# Antibody Fv design against a PadR family regulator

The target was a PadR family transcriptional regulator from Faecalibaculum rodentium. Its site comprised a helical surface and a loop leading into a strand.

Target: MYENDLPLTESMFYILLALHEPRHGYAITQAVEQMTCSRVKLGAGTLYGALKTMQKKGWIEPCGEAPGSRGKKEYRLTREGSEVFEAETERMKEALKNAERVL

Starting Fv: VH: EVKLDETGGGLVQPGRPMKLSCVASGFNFVFAEMNWVRQSPEKGLEWVAQIFLNDDEIETYYSDSVKGRFTISRDDSKSSVYLQMNNLRAEDMGIYYCTSTQLNDQYWGQGTLVTVSA VL: DVVMTQTPLSLPVSLGDQASISCRSSQSLDQPNAPAQLHWYLQKPGQSPKLLIYKVSNRASGVPDRFSGSGSGTDFTLKISRVEAEDLGVYFCSQTLKESDTFGGGTKLEIK

The two are predicted to dock like this:
Amino acid sequence: MYENDLPLTESMFYILLALHEPRHGYAITQAVEQMTCSRVKLGAGTLYGALKTMQKKGWIEPCGEAPGSRGKKEYRLTREGSEVFEAETERMKEALKNAERVL
Amino acid sequence: EVKLDETGGGLVQPGRPMKLSCVASGFNFVFAEMNWVRQSPEKGLEWVAQIFLNDDEIETYYSDSVKGRFTISRDDSKSSVYLQMNNLRAEDMGIYYCTSTQLNDQYWGQGTLVTVSA
Amino acid sequence: DVVMTQTPLSLPVSLGDQASISCRSSQSLDQPNAPAQLHWYLQKPGQSPKLLIYKVSNRASGVPDRFSGSGSGTDFTLKISRVEAEDLGVYFCSQTLKESDTFGGGTKLEIK
Repeated sequence: MYENDLPLTESMFYILLALHEPRHGYAITQAVEQMTCSRVKLGAGTLYGALKTMQKKGWIEPCGEAPGSRGKKEYRLTREGSEVFEAETERMKEALKNAERVL
Repeated sequence: EVKLDETGGGLVQPGRPMKLSCVASGFNFVFAEMNWVRQSPEKGLEWVAQIFLNDDEIETYYSDSVKGRFTISRDDSKSSVYLQMNNLRAEDMGIYYCTSTQLNDQYWGQGTLVTVSA
Repeated sequence: DVVMTQTPLSLPVSLGDQASISCRSSQSLDQPNAPAQLHWYLQKPGQSPKLLIYKVSNRASGVPDRFSGSGSGTDFTLKISRVEAEDLGVYFCSQTLKESDTFGGGTKLEIK
């Protein structure tokens, strides 16, 4: 179903992971830094470039504004975004299983 | 550690301009919500202006009392926020704080004093 | 603009007392499916304000659990269960709505 969309870039993978809860851009960067122990740090260009791409692909959508913020746009996963994330996860499990043949 | 250092305050005559600066460190400046807040004995704390990156656009907001006279801006290469204040009035006098909001935390500088006197 | 009214203006206490500070807004701060954008600050003498409580009841980092916030609609309260010397100063409430942020006039917590 998503064969031509995989593999995801590392940035796209972690952005989709962070968007399992609705978040605005800065909150996405902080969630990604936290879950990767500061290994993955998203700059504004990388973040918003990835967000535009994934929105065009139908994987994420705007979902209003953060409560009490002045127009900060929040994003959430679509059904397609959740499915592509699961497909990437299965691809990574298969790769690990195959690598274990030689480990 | 987060640091916010305001400069540019001083004595100014009514109707004249003044520019405040705030140099920031210790956080990701590009994504921060930056504000100017002022404090006077007569009016207490008053929010003045805000600047932040929304999506990929810089957005600015102003209190009604300063709209049209004040301009907030920023320079990401210097991690700095500015407040250009034109046509200053006696009611603008006070301590001006630079503030940064980061998720659930908020930081304030030590403030710079603006005195408006004939 | 939303007007924030604090009472009392001055609150004399003895150390160890419970203290309660009220903040009333001129409009309801209720939101669908989100906490009100109502915050509390402490300004100690000679210092800038510091955030204590955000979104009604959430303590900021490093704020002791003797501080608690509550309320809804137009009426909000900050409580200090046992006042310590480091708690003395001026307390402000604020709201952060879409158009303009506004602050209460302050409540001075001081020794009797």

Binder residues are marked HC (heavy chain) or LC (light chain) and numbered sequentially along each chain; unmarked residues are the target's. Nothing was measured in a lab: all structures and outcomes came from computational prediction. Each mutant was built on and compared with the baseline, the best design so far.

## HC Glu33Tyr, LC Ser100Tyr

HC Glu33 formed a salt bridge with Lys72, and LC Ser100 grazed Arg70. Two tyrosines were predicted to weaken binding and were not kept. HC Tyr33 hydrogen-bonded to the Lys72 backbone, probably a poor substitute for the charge pair, while LC Tyr100 remained peripheral.

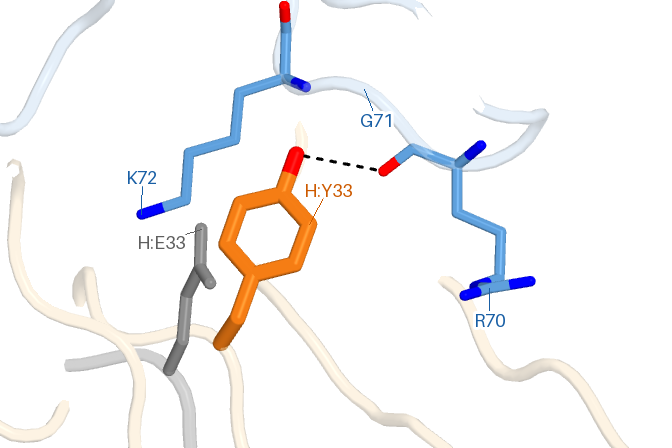
HC Glu33Tyr is shown with the old side chain gray, the new one orange, and target Arg70, Gly71 and Lys72 blue. Dashes in these pictures mark polar contacts in a single prediction; the discussion ignores those that don't recur across predictions.

## HC Glu33Asp, LC Ser100Gly

The same residues, facing Lys72 and Arg70, were shortened. Predicted binding held level, and the baseline stayed. HC Asp33 retained the salt bridge and LC Gly100 still skimmed Arg70, suggesting that charge mattered more than length opposite Lys72.

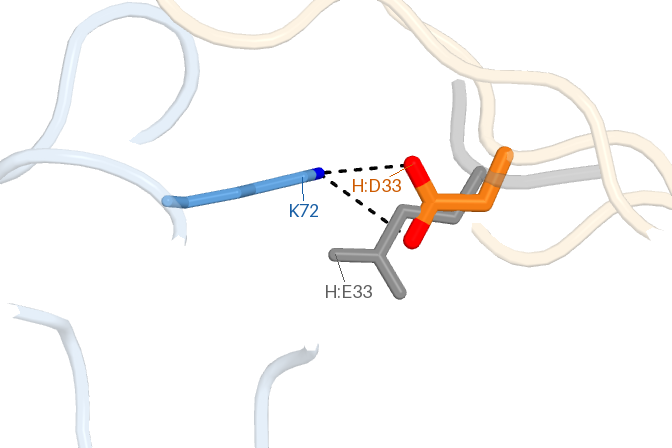
HC Glu33Asp is shown beside Lys72.

## HC Asn28Arg, HC Asn54Asp

HC Asn28 had no stable contact; HC Asn54 touched Lys72 and hydrogen-bonded to the Gly71 and Lys73 backbones. A predicted gain made this mutant the baseline. HC Arg28 formed a salt bridge with target Glu33 and bonded to the Leu42 backbone, while HC Asp54 lost the Gly71 bond. Arginine's reach plausibly helped, though neither change was tested alone.

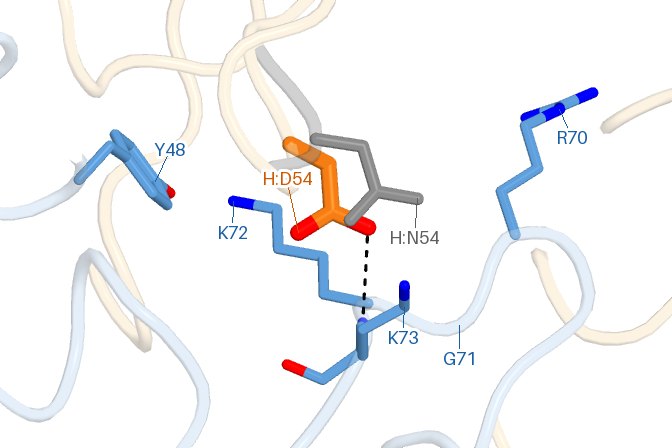
HC Asn54Asp appears with Gly71, Lys72 and Lys73.

## HC Arg28Thr, HC Asp55Trp, LC Ala34Trp, LC Gln37Phe

HC Arg28 held target Glu33 and Leu42, HC Asp55 held Lys73 and Tyr75, and both LC residues bordered Pro67. The predicted loss was large, and the mutant was dropped. No reliable pose emerged, so blaming the three bulky aromatics or the removed charges would be conjecture.

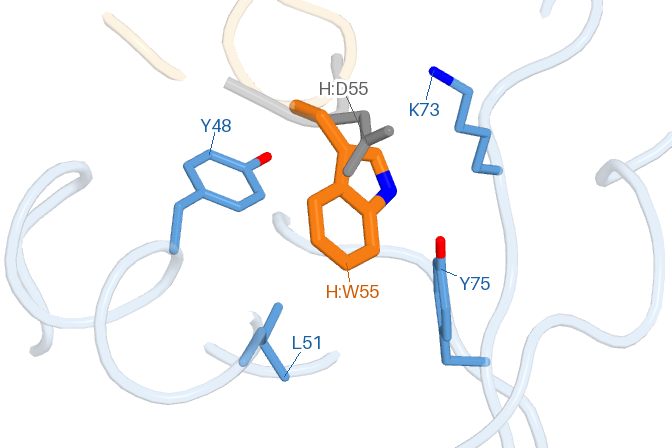
HC Asp55Trp appears with Tyr48, Lys73 and Tyr75.

## HC Phe31Ile, HC Asp54Gln

HC Phe31 nestled among Tyr26, Thr29, Gly43, Ala44 and Leu47; HC Asp54 contacted Lys72 and Lys73. Expected to be a much weaker binder, this mutant was discarded. HC Ile31 missed Gly43 and Leu47, perhaps underfilling the ring's space, although HC Gln54 added Tyr48 and Gly71 contacts.

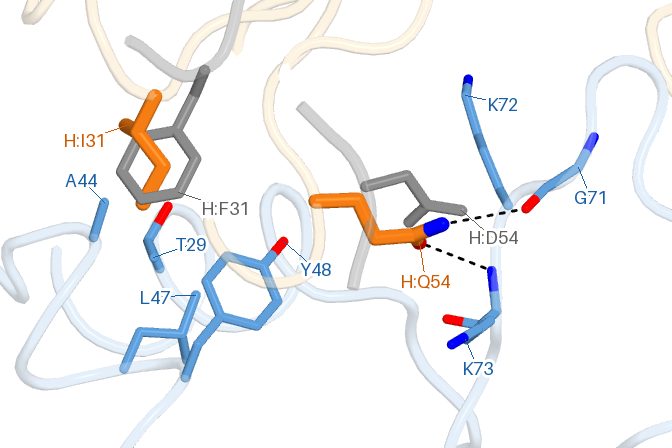
HC Phe31Ile and HC Asp54Gln appear with Ala44, Leu47 and Lys73.

## HC Leu53Met, HC Asp56Tyr, LC Gln37Ser

Both HC residues leaned on Tyr48, and LC Gln37 brushed Pro67 and Gly68. The changes were predicted to diminish binding and were set aside. Both new HC side chains reached Ala44, but LC Thr96 and LC Leu97 lost hydrogen bonds to Ser69, which may have outweighed the extra packing.

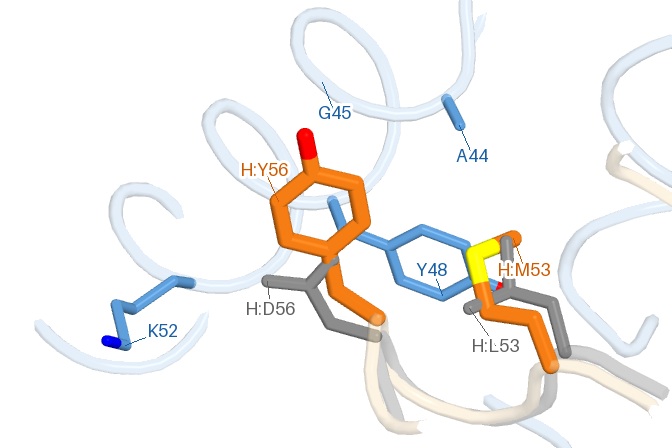
HC Leu53Met and HC Asp56Tyr appear with Ala44, Gly45 and Tyr48.

## HC Gln50Ser, LC Gln31Asn, LC Gln37Ala

HC Gln50 hydrogen-bonded to Arg70, while both LC glutamines skimmed Pro67 and Gly68. Shortening all three was predicted to strengthen binding, giving a new baseline. HC Ser50 kept the bond, LC Asn31 settled against Pro67, and LC Ala37 met Gly68. HC Glu33 switched its salt bridge from Lys72 to Arg70. Smaller side chains probably let the target loop sit closer.

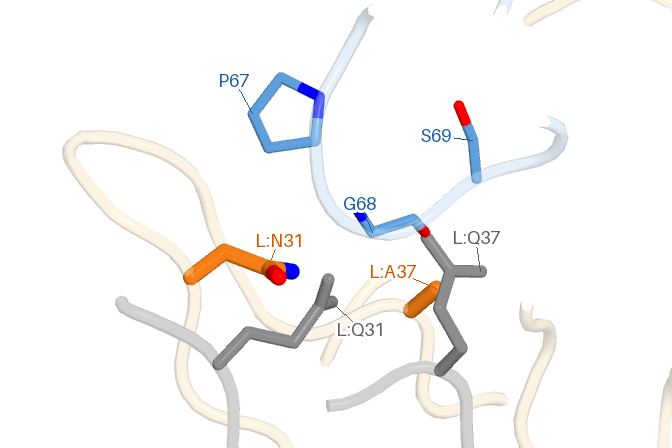
LC Gln31Asn and LC Gln37Ala appear with Pro67, Gly68 and Ser69.

## HC Glu33Asp, HC Leu103Ser, LC Thr96Asp

HC Glu33 and LC Thr96 contacted Arg70; HC Leu103 covered Tyr26, Ala27 and Gln30. A predicted loss left the baseline in place. HC Asp33 paired with Lys72 instead, HC Ser103 offered only a hydrogen bond to Gln30, and LC Asp96 made little contact. Reduced packing on both helix and loop was a plausible cause.

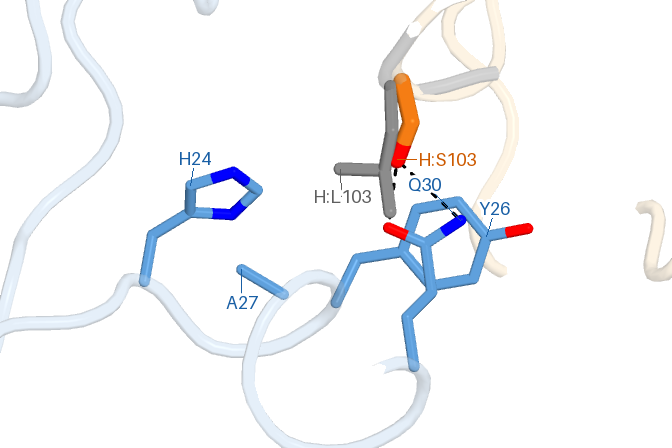
HC Leu103Ser appears with Tyr26, Ala27 and Gln30.

## HC Asp55His, LC Leu97Ser

HC Asp55 paired with Lys73 and hydrogen-bonded to Tyr48 and Tyr75; the LC Leu97 backbone bonded to Arg70. Predicted binding was essentially unchanged, and neither change was adopted. These hydrogen bonds all survived, and HC His55 rested against Tyr75, possibly offsetting the lost salt bridge.

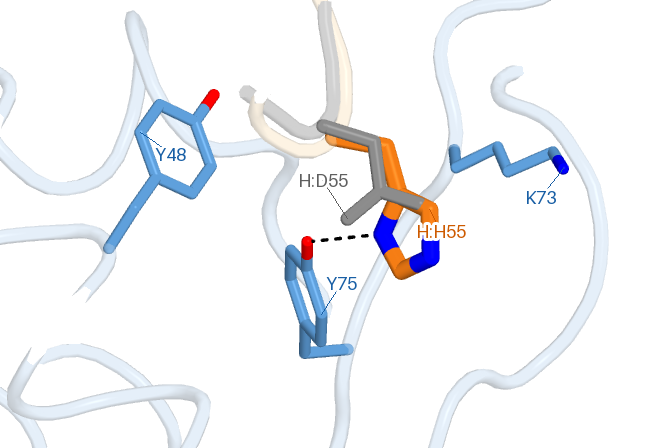
HC Asp55His appears with Tyr48, Lys73 and Tyr75.

## HC Asn104Asp, LC Thr96Leu, LC Leu97Gln, LC Asp101Thr

HC Asn104 had no lasting contact, whereas all three LC residues engaged Arg70, LC Asp101 through a salt bridge. Together the changes were predicted to boost binding and entered the baseline. LC Leu96 touched Ser69 and Arg70, LC Gln97 and LC Thr101 hydrogen-bonded to Arg70, and HC Asp104 stayed unengaged. HC Trp47, HC Ser50 and HC Tyr61 closed around Arg70, so tighter enclosure may have outweighed the lost charge pair.

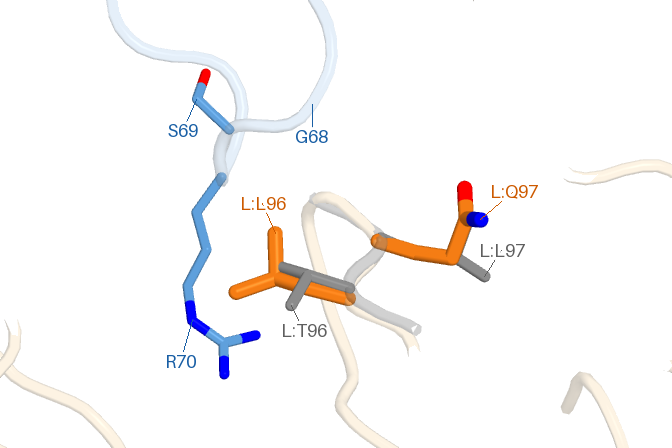
LC Thr96Leu and LC Leu97Gln appear with Gly68, Ser69 and Arg70.

## HC Asp54Thr, HC Asp56Glu

HC Asp54 contacted Lys72 and the Lys73 backbone, and HC Asp56 touched Tyr48. This mutant was rejected after a large predicted loss. Neither replacement held a stable contact, suggesting that branching or lengthening these short side chains spoiled the fit.

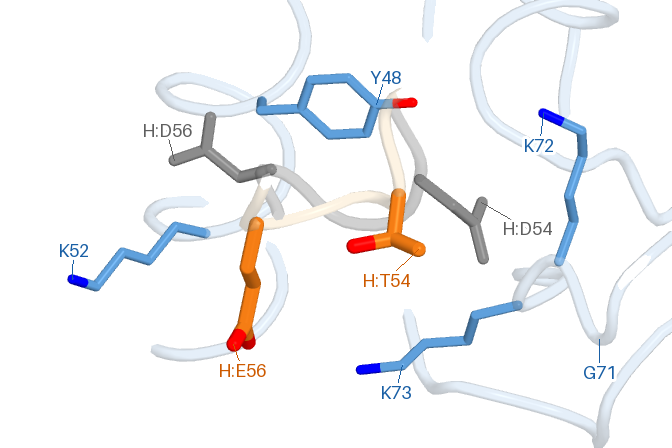
HC Asp54Thr and HC Asp56Glu appear with Tyr48, Lys72 and Lys73.

## HC Phe52Leu, HC Leu53Ile

HC Phe52 spanned Arg70 and Lys72, while HC Leu53 lay against Tyr48. The mutant was expected to be a weaker binder and was not retained. HC Ile53 still met Tyr48, but HC Leu52 reached only Lys72. A broad ring probably supported the two long basic side chains better.

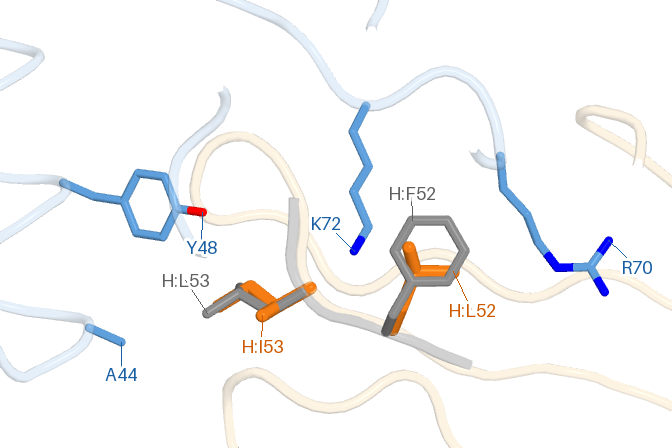
HC Phe52Leu and HC Leu53Ile appear with Tyr48, Arg70 and Lys72.

## HC Val30Glu, HC Phe31Leu, HC Phe52Asn, HC Asp55Tyr

HC Val30 and HC Phe31 occupied the Ala44 patch, HC Phe52 spanned Arg70 and Lys72, and HC Asp55 engaged Tyr48, Lys73 and Tyr75. Binding was predicted to weaken sharply, so the baseline stood. HC Glu30 and HC Tyr55 found hydrogen bonds to Ala44 and Gln55, respectively. However, HC Leu31 missed Gly43 and Leu47, and HC Asn52 scarcely reached Lys72. Losing both phenylalanines likely contributed.

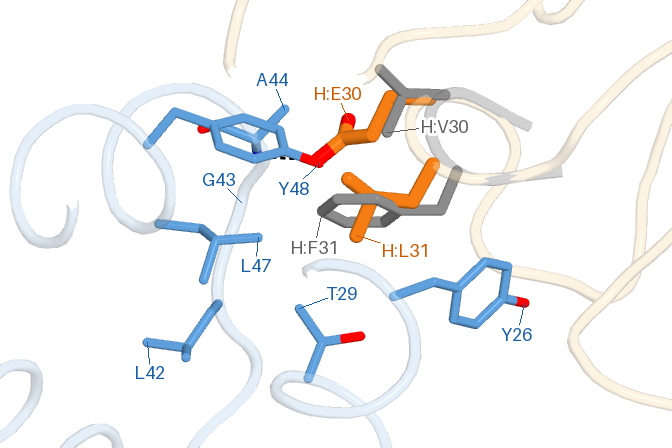
HC Phe31Leu and HC Val30Glu appear with Tyr26, Ala44 and Leu47.

## HC Asp54Lys, LC Pro32Gly, LC Lys98Arg

HC Asp54 contacted Lys72 and Lys73, LC Pro32 grazed Pro67, and LC Lys98 paired with Glu65. The changes brought a predicted loss and were dropped. LC Arg98 preserved the salt bridge, LC Gly32 had no lasting contact, and HC Lys54 touched only Gly71. A positive charge may have been unwelcome beside two target lysines.

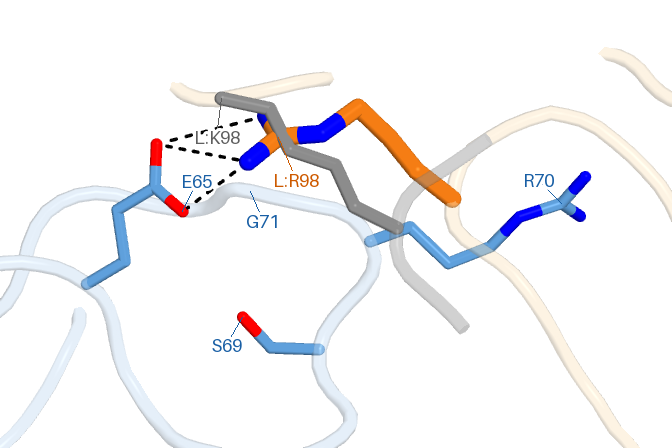
LC Lys98Arg appears with Glu65, Arg70 and Gly71.

## HC Arg28His, HC Phe31Thr, LC Gln97Glu, LC Glu99Tyr

HC Arg28 paired with target Glu33, HC Phe31 filled the helical patch, and both LC residues bordered Arg70. Predicted to diminish binding greatly, the changes were not kept. HC His28 traded the salt bridge for a hydrogen bond, and HC Thr31 touched only Tyr26. The LC contacts persisted, pointing tentatively to the HC changes.

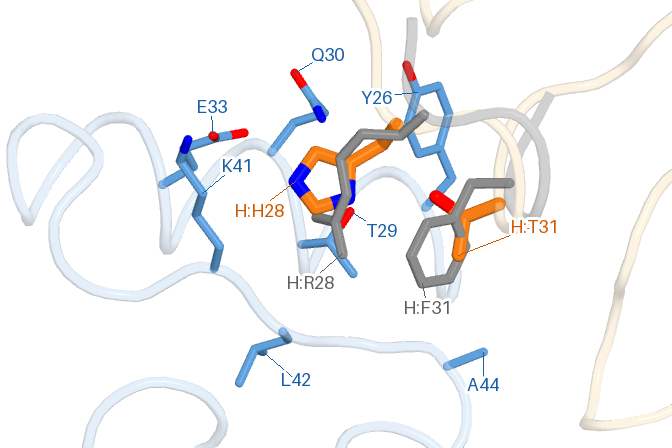
HC Phe31Thr and HC Arg28His appear with target Tyr26, Glu33 and Leu42.

## HC Asp55Tyr, HC Asp56Phe, LC Leu96Ala

Both aspartates contacted Tyr48, HC Asp55 also held Lys73 and Tyr75, and LC Leu96 covered Ser69 and Arg70. A steep predicted loss ruled this mutant out. Both rings met Tyr48, but HC Tyr55 lost the polar bonds and LC Ala96 disengaged. HC packing around Arg70 also loosened, probably adding to the cost.

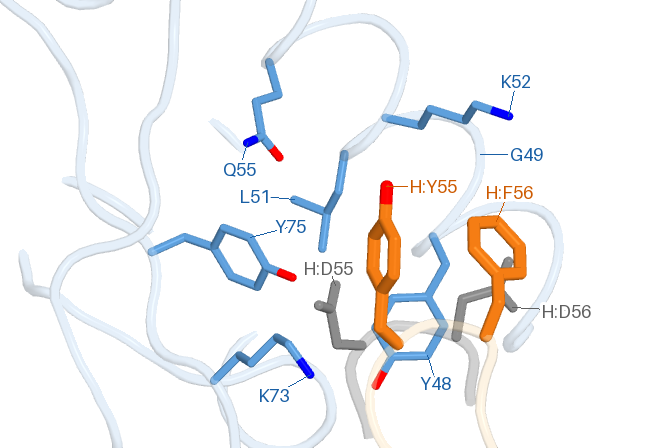
HC Asp55Tyr and HC Asp56Phe appear with Tyr48, Lys52 and Tyr75.

## HC Val30Ile, HC Asn35Asp, HC Leu53Tyr

HC Val30 touched Ala44, HC Asn35 brushed Arg70, and HC Leu53 rested on Tyr48. This mutant was expected to be a far weaker binder and was discarded. HC Ile30 kept Ala44 and HC Asp35 gained a salt bridge to Arg70, but HC Tyr53 and HC Asp56 lost Tyr48. The tyrosine may have been too bulky there.

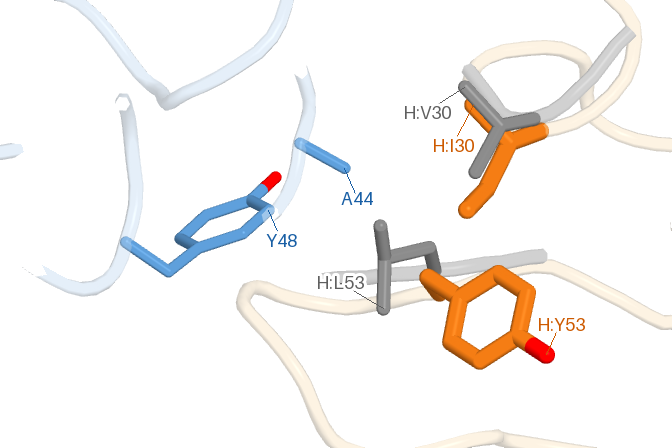
HC Leu53Tyr and HC Val30Ile appear with Ala44 and Tyr48.

## The final design

The best design combined HC Asn28Arg, Gln50Ser, Asn54Asp and Asn104Asp with LC Gln31Asn, Gln37Ala, Thr96Leu, Leu97Gln and Asp101Thr. It was expected to be a much stronger binder than the start, with a confidently modelled interface.

Final Fv: VH: EVKLDETGGGLVQPGRPMKLSCVASGFRFVFAEMNWVRQSPEKGLEWVASIFLDDDEIETYYSDSVKGRFTISRDDSKSSVYLQMNNLRAEDMGIYYCTSTQLDDQYWGQGTLVTVSA VL: DVVMTQTPLSLPVSLGDQASISCRSSQSLDNPNAPAALHWYLQKPGQSPKLLIYKVSNRASGVPDRFSGSGSGTDFTLKISRVEAEDLGVYFCSQLQKESTTFGGGTKLEIK

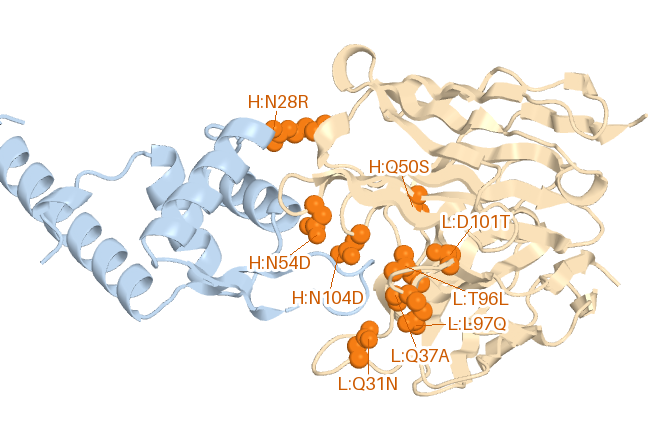
The whole complex is shown with the target pale blue, the binder pale orange and changed side chains as orange spheres.

## What this target wants from a binder

Because changes came in groups, preferences at single positions are inferences. On the helical surface, the predictions favored aromatic HC Phe31 reaching Leu47, long, positive HC Arg28 opposite target Glu33, and aliphatic HC Leu53 and HC Leu103 against Tyr48 and Tyr26, respectively.

At the loop, they favored enclosing Arg70 with aromatics (HC Trp47, HC Phe52, HC Tyr61), an acid (HC Glu33) and hydrophobic LC Leu96, while small HC Ser50, LC Asn31 and LC Ala37 left room. Short aspartates at HC 54 to 56 suited the surface around Tyr48 and Lys73, with histidine tolerated at HC 55.

The predictions argued against replacing either phenylalanine with something smaller, putting large aromatics at HC 53, 55 or 56, placing lysine at HC 54, or gaining new contacts at the expense of those with Tyr48 and Arg70.